Tuning a minibinder against Myroides RlpA

Our target is RlpA from Myroides, a probable endolytic peptidoglycan transglycosylase, and the sequence may represent just one domain of it.

Target sequence: MKSNYSIKYYFIVIILTLFLGSCSSVKNGQYTSKGNYKSNVRASYYHKKFNGKRTASGEKFHNSGMTAAHKSLPFNTKVKVTNVSNKKSVKVRINDRGPFVKGREIDLSKKAFMKLADHKGEGLLQVDIKIIK

Starting design, a helical minibinder of 92 residues: SLVEEFKRQNDMLLADVIEAAGKGDDDLVENTLMSLYKQLKAQKEEAGGDKEAVRYANKAILAVLISVFILRGPDDKEKWEEYKRVKRELLQ

This is the structural model for those sequences.
């Protein structure tokens, strides 16, 4: 059983490493530190069709969780997301990858997004992101 | 270069695939492969007329699709058609 996993995964890792390139960012050893991460970037929220589906971290997504997707922050990074227009903020944990759409930095759970938005009809917010742990 | 920036962006998702593979969870490996696929498609769009960056993205996309085929077999019609399309583009 375990040997079968090793063979196919071994080929997958080799193929991906060869074609995607070197791990140049690994030389730093840390990808995040506390403090301001990005300012005035766009945030949206998950479509409800994703509720109950596994995230990239392996957890199930829940619209009521205080979680978010980000392209590159390590899983379990906690961030404070502040709406720049009204100064409301929430704390969320990164447990998924994405968004992969140009011009969007972070996708929040619906609960987290609605705590930041002034009204239900907002689909995009401008936010500041601060890494807190 | 744009290629080097794309490589840096992809490092975390590659690490996610490696971690998922270490757990032996085929569904999680597929989820992380598909996240990487989506990132590469966005990079290809961003590359525009940069032929080197488009070529890099296409090669990387093929590698991801081959990885899914190793994991699940080539039964997914949409992924198979995508593989053929990208391979044809890369050879021209």
């Amino acid at each position: 059983m375990k040997s079968n996993y090793s063979i196919k995964y071994y080929f997958i890792v080799i193929i991906l490493t060869l074609f995607l390139g070197s791990c140049s960012s690994v030389k730093n050893g840390q990808y995040t530190s506390k403090g301001n991460y990005k300012s005035n970037v766009r945030a949206s929220y998950y479509h409800k069709k994703f509720n109950g589906k596994r995230t990239a971290s392996g957890e199930k997504f829940h619209n009521s969780g205080m979680t978010a997707a980000h392209k590159s922050l390590p899983f379990n990074t906690k961030v404070k997301v502040t709406n720049v227009s009204n100064k409301k903020s929430v704390k969320v944990r990164i447990n998924d990858r994405g968004p992969f759409v140009k011009g969007r930095e972070i996708d929040l759970s619906k609960k987290a997004f609605m705590k930041l938005a002034d009204h239900k009809g907002e689909g995009l917010l401008q936010v500041d992101i601060k890494i807190i742990k | 270069s744009l290629v080097e920036e794309f490589k840096r962006q992809n490092d975390m998702l590659l690490a996610d695939v490696i971690e998922a593979a270490g757990k032996g969870d085929d569904d999680l490996v597929e989820n992380t492969l598909m996240s990487l696929y989506k990132q590469l498609k966005a990079q290809k769009e961003e590359a525009g007329g940069d032929k080197e960056a488009v070529r890099y993205a296409n090669k990387a996309i093929l590698a991801v699709l081959i990885s899914v085929f190793i994991l699940r077999g080539p039964d997914d019609k949409e992924k198979w058609e995508e593989y053929k399309r990208v391979k044809r583009e890369l050879l021209q």

The site has two parts. One is a largely hydrophobic helical stretch of the target, from Lys8 to Leu20. The other is a patch of strands and loops that includes Arg54, Ser72, Arg97 and Phe100. Every structure and every effect on binding here comes from computation, not from experiment. Mutations are always in the binder, and each trial is compared with the parent sequence, the best design up to that point.

Trial 1. M12I, in the first helix, is predicted to bind better. Methionine reaches the target's Tyr31, Ser72 and Arg97, while isoleucine keeps only Ser72. Meanwhile, binder Asn10 gains contact with target Leu20, and binder Leu13 with target Phe100. The shorter side chain may let the helix settle more closely. M12I joins the parent sequence.

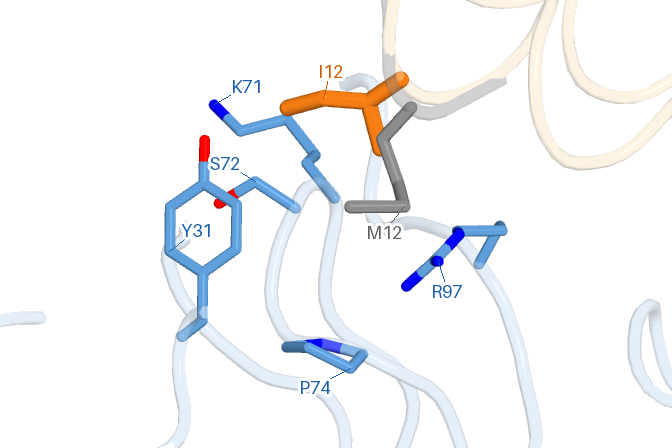
M12I, with the old side chain in gray, the new one in orange, and target residues including Tyr31, Ser72 and Arg97 in blue. The close-ups each come from a single predicted structure, whose polar contacts are dashed; only those that persist from model to model count as bonds in the text.

Trial 2. D27I, in the second helix, is predicted to be neutral. Either side chain only grazes the target's Arg54, so the charge here seems to contribute little. The parent sequence stays.

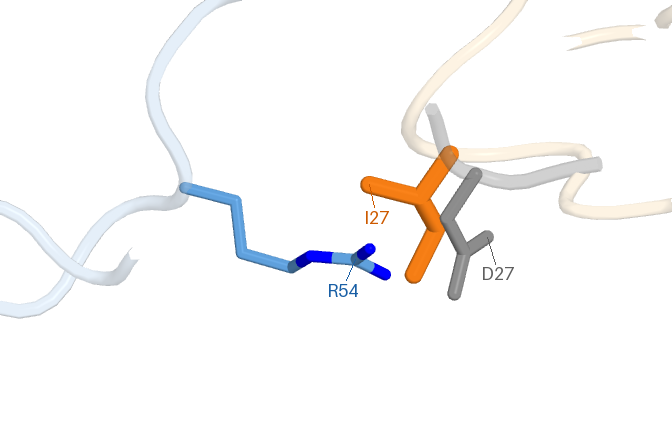
D27I beside target Arg54.

Trial 3. S35D and E46F, both in the second helix, are together predicted to be strongly deleterious. Ser35 rests against target Phe100, but aspartate finds no lasting partner, and position 46 has none before or after. The pose shifts: binder Leu33 meets target Leu16, while binder Leu13 leaves Phe100 and binder Asp16 loses target Phe75 and its salt bridge to Arg97. A charge beside the aromatic ring is a plausible cause, though neither mutation is tried alone. We drop both.

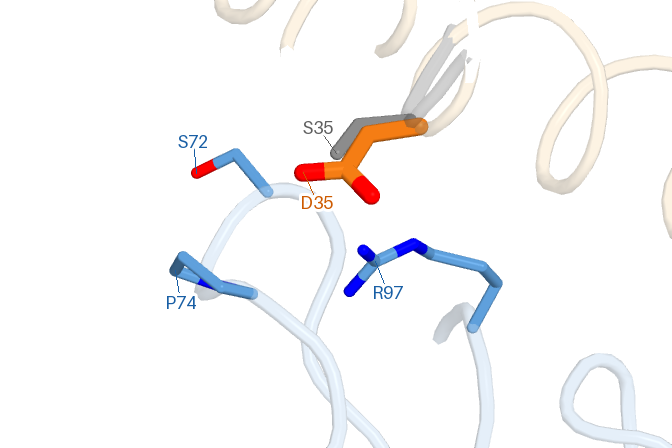
S35D near target Ser72, Pro74 and Arg97, with the old binder laid onto the new pose.

Trial 4. With A63E, in the third helix, the design is predicted to bind worse. Alanine sits against target Phe19. Glutamate reaches Ile15 as well, but binder Asn10 loses target Leu20. The extra contact probably cannot repay the cost of putting a carboxylate against hydrophobic side chains, and alanine stays.

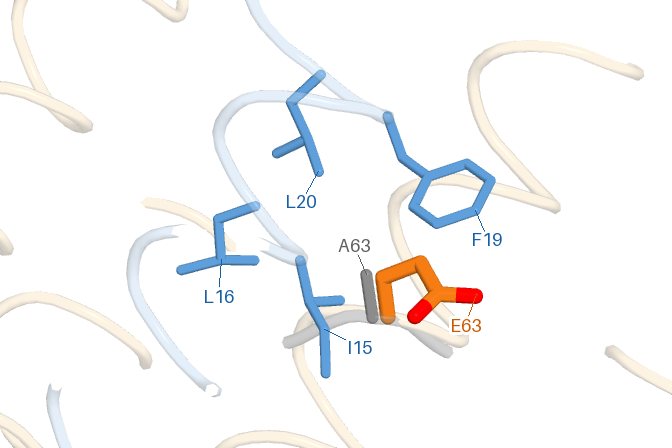
A63E with target Ile15, Leu16, Phe19 and Leu20.

Trial 5. K7R in the first helix and S35N in the second are jointly predicted to be beneficial. Position 7 still lies against target Gly21, and position 35 against target Phe100, so the contacts offer no clear explanation. Asparagine may cover the ring more fully without adding charge, but we cannot divide the credit. Both join M12I in the parent sequence.

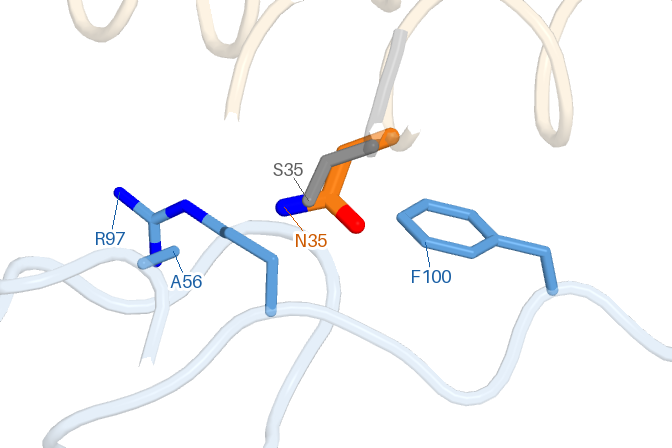
S35N with target Ala56, Arg97 and Phe100.

Trial 6. The pair D16Q and D27Q is predicted to bind much worse. Asp16, in the first helix, touches target Phe75 and forms a salt bridge with Arg97; glutamine keeps only a hydrogen bond to Arg97. Gln27 has no stable partner. Binder Ile12 gains target Leu73 and Pro74, but the binder's Asp25 loses its salt bridge to Arg54, and its Leu13 and Leu28 lose Phe100 and Ala56, respectively. Since position 27 tolerates isoleucine, the missing charge at 16 is the likelier cause, though it is not isolated. Neither is kept.

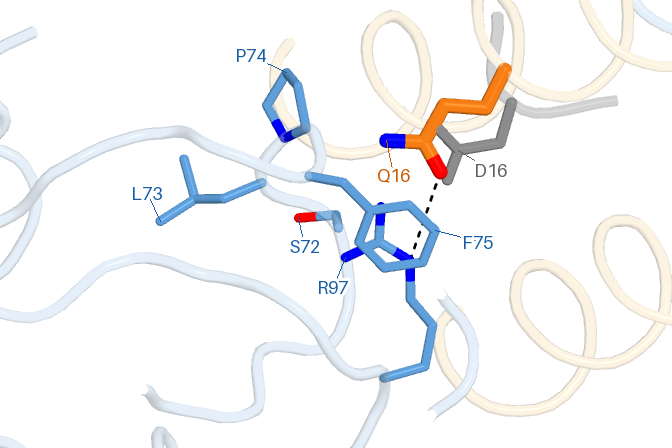
D16Q with target residues including Phe75 and Arg97.

Trial 7. For Q39M, in the second helix, the prediction is neutral. Methionine retains glutamine's contact with target Phe100 and adds Lys71, while binder Arg7 leaves target Gly21. One long, flexible side chain apparently serves as well as the other. We keep glutamine.

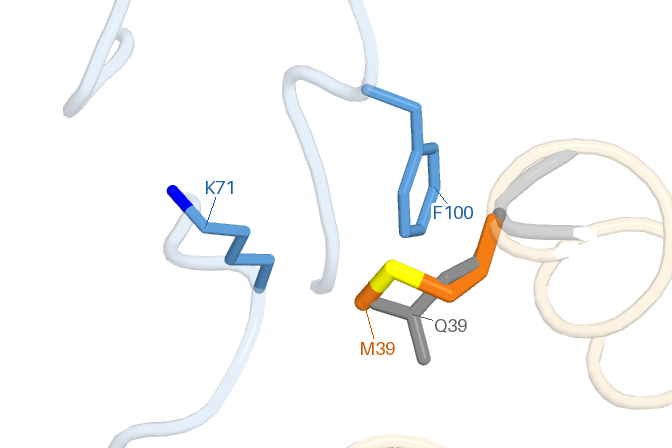
Q39M with target Lys71 and Phe100.

Trial 8. I70V, in the third helix, is also predicted to be neutral. Valine still meets the target's Lys8 and Ile12, so isoleucine's extra carbon seems dispensable. The parent sequence is unchanged.

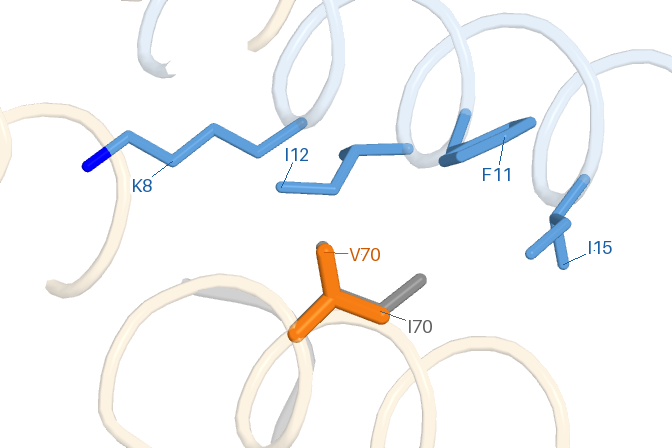
I70V with target Lys8, Phe11, Ile12 and Ile15.

Trial 9. N31D, in the second helix, is predicted to be deleterious. Asparagine hydrogen-bonds to the backbone of target Arg54, whereas aspartate only brushes that residue. An amide can donate a hydrogen bond and a carboxylate cannot, which may explain why an acid fares badly even beside an arginine. Asn31 stays.

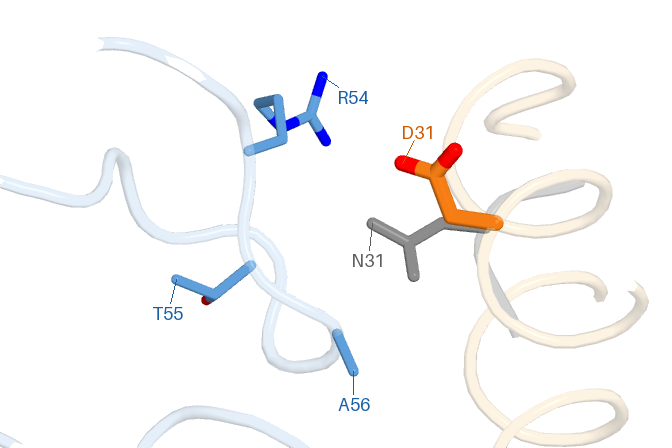
N31D with target Arg54, Thr55 and Ala56.

Trial 10. D11F, in the first helix, leaves predicted binding about the same. Aspartate's hydrogen bond to target Ser22 disappears, the ring finds no regular partner, and binder Ala60 loses target Leu20. That hydrogen bond seems to be worth little, but with no gain we keep aspartate.

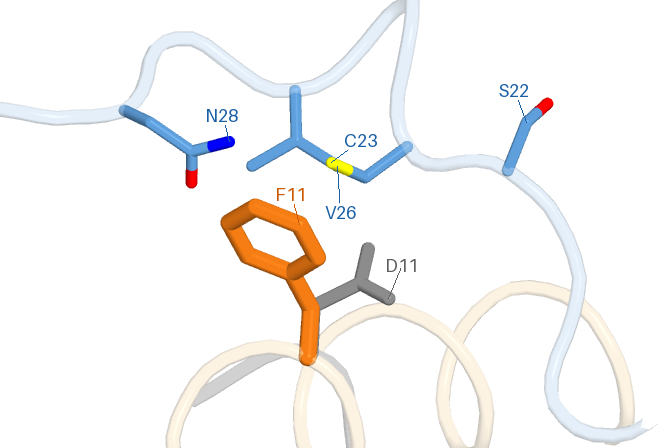
D11F with target Ser22, Cys23, Val26 and Asn28.

Trial 11. Together, L33I in the second helix and Y56F in the third are predicted to be neutral. Position 33 remains at the fringe of the target's Ile12 and Leu16. Phe56 keeps tyrosine's contact with target Leu20 but loses the hydrogen bond to its backbone. New backbone hydrogen bonds, from binder Arg7 to target Gly21 and binder Asn10 to Leu20, may compensate. Neither mutation is carried forward.

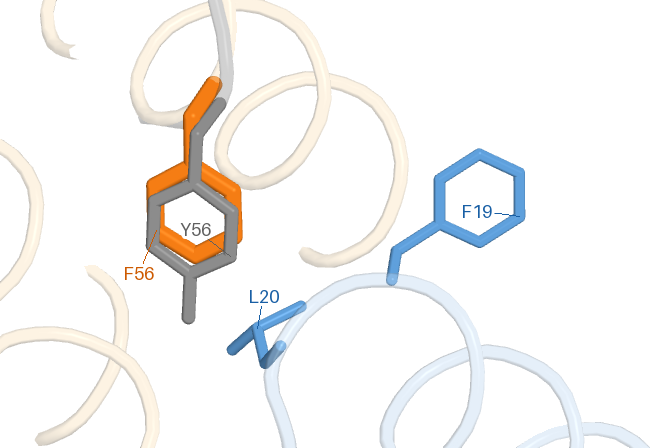
Y56F with target Phe19 and Leu20.

Trial 12. Combining N35G with Y56F is predicted to be deleterious. Glycine hardly reaches target Phe100, and binder Leu28 loses target Ala56. Phe56 behaves as in the previous trial, with the same new hydrogen bonds nearby. That casts suspicion on glycine, which offers the ring no side chain and tends to destabilize helices, though it is not tried alone. We discard the pair.

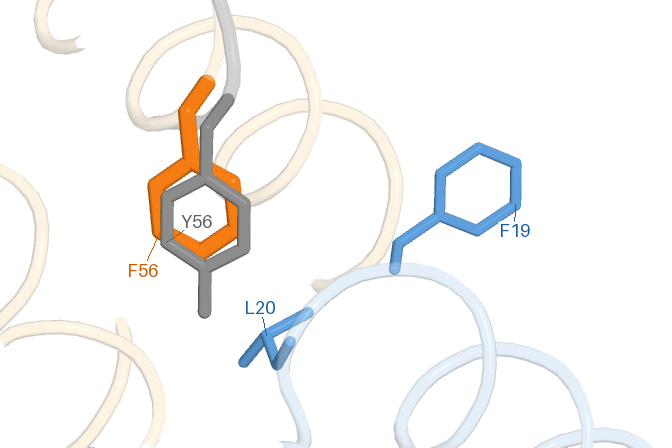
Y56F with target Phe19 and Leu20.

Trial 13. R7Y is predicted to bind about as well as the parent sequence. Tyrosine keeps arginine's contact with target Gly21 and adds Leu20, to no net benefit. This position does not appear to need a positive charge. Arginine stays.

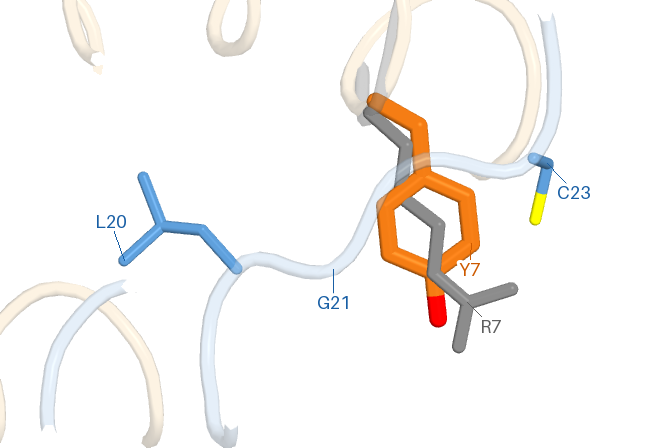
R7Y with target Leu20, Gly21 and Cys23.

Trial 14. R7K with K38R has a neutral predicted effect. Position 7 still touches target Gly21, and position 38, in the second helix, still touches target Phe100. Tolerating the return to lysine hints that Asn35 supplied the gain in trial 5, although K38R could be masking a loss. The parent sequence stands.

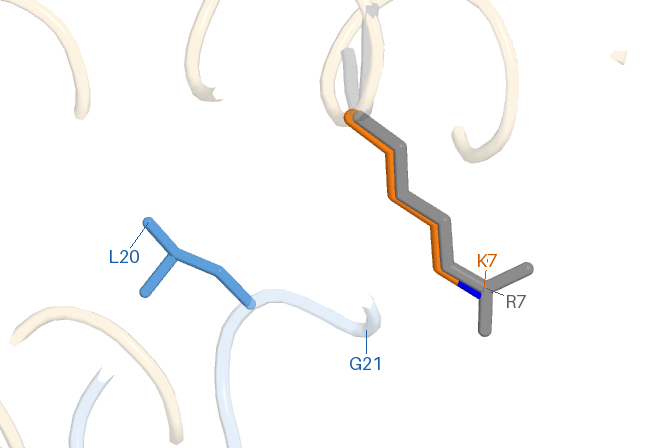
R7K with target Leu20 and Gly21.

Trial 15. A design with R7Y and A21K is predicted to bind much worse. It cannot be placed on the target reliably, so we cannot read its contacts. R7Y alone is neutral, which points to A21K, at least in this combination. Ala21, in the first helix, sits against target Tyr9, where a long, charged lysine may not fit. Both are dropped.

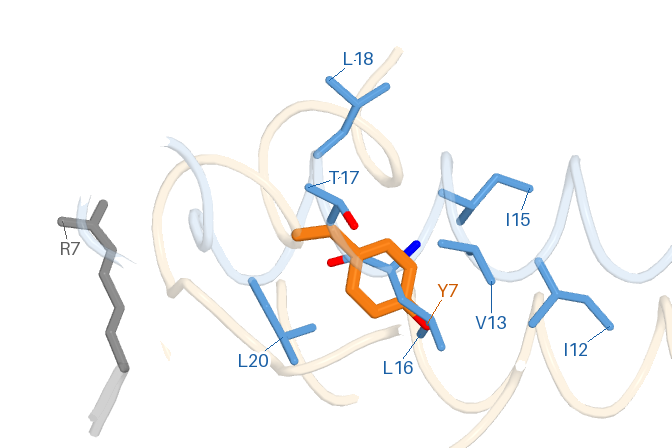
R7Y, with the variant laid onto the earlier design's pose and target residues including Leu16, Thr17 and Leu20 drawn.

Trial 16. L33A is predicted to be neutral. Leucine's faint contact with the target's Ile12 and Leu16 vanishes, and small changes elsewhere include binder Leu14 gaining target Thr17 and binder Arg7 leaving target Gly21. As with isoleucine, position 33 seems to matter little to the interface. We keep leucine.

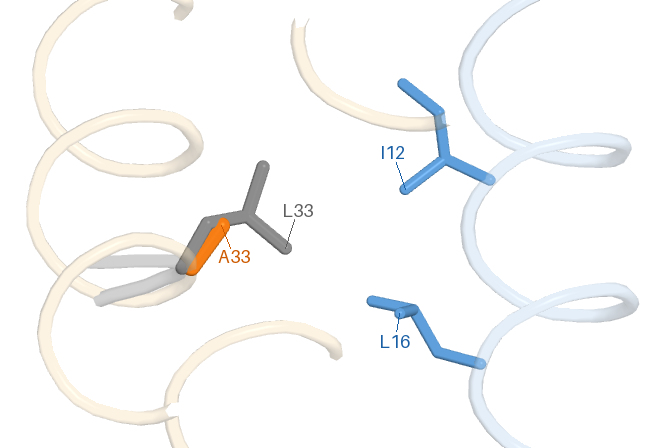
L33A with target Ile12 and Leu16.

Trial 17. Q39I is predicted to be strongly deleterious. Isoleucine meets target Lys71 and Phe100, just as the tolerated methionine does, so hydrophobicity alone is an unlikely cause. Although binder Asn35 gains target Arg97, binder Leu13 loses Phe100 and binder Asn31 loses its hydrogen bond to the Arg54 backbone. Branching close to the helix backbone may disturb the fit around Phe100. Glutamine stays.

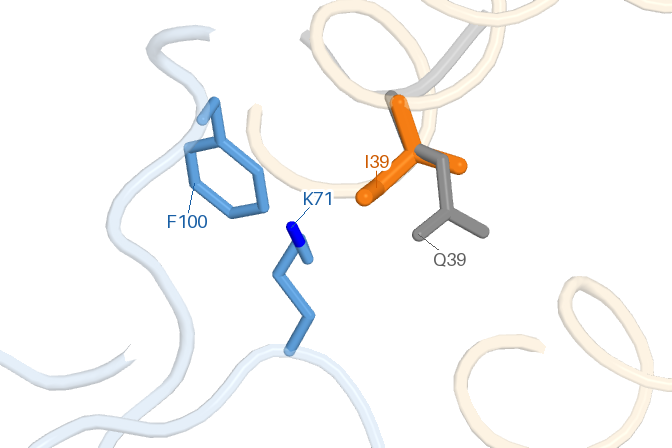
Q39I with target Lys71 and Phe100.

The best design overall is the one from trial 5, carrying K7R, M12I and S35N. It is predicted to bind much better than the starting design, and its modelled interface is confident.

Final sequence: SLVEEFRRQNDILLADVIEAAGKGDDDLVENTLMNLYKQLKAQKEEAGGDKEAVRYANKAILAVLISVFILRGPDDKEKWEEYKRVKRELLQ

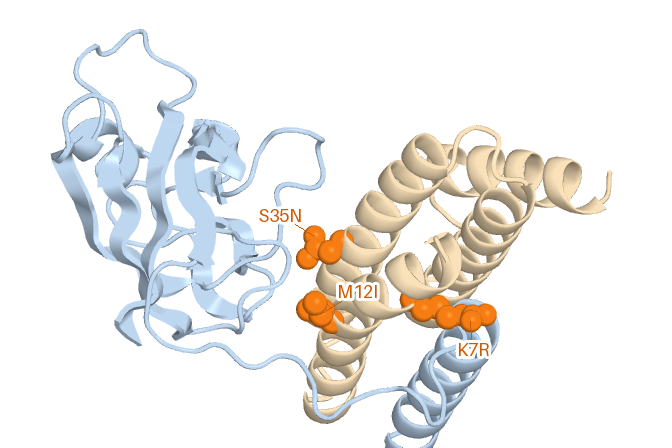
The final complex, with the target in pale blue, the binder in pale orange, and side chains that differ from the start as orange spheres.

So what does this target want? Along its helix, the predictions favor a mostly nonpolar binder surface: Leu14, Val17, Ile18, Leu36, an aromatic ring at 56, and isoleucine or valine at 70. They favor small alanines at 21 and 63, facing target Tyr9 and Phe19. Binder Asp25 and Asp26 form salt bridges to target Arg54 and Lys8, although neither is mutated here.

At the strand and loop patch, the predictions favor isoleucine over methionine at binder position 12, an acid at 16 for target Arg97, and an amide at 31 for the backbone of target Arg54. Around target Phe100, they favor the binder's Leu13, asparagine at 35, and a flexible glutamine or methionine at 39. Binder positions 7, 11, 27 and 33 look more forgiving.

The predictions argue against acids at 31 and 63 and isoleucine at 39 and, from paired mutations only, against lysine at 21, glutamine at 16, and aspartate or glycine at 35. They also warn against judging a mutation by the contacts it adds, since a side chain can reach more of the target while its neighbours lose their hold.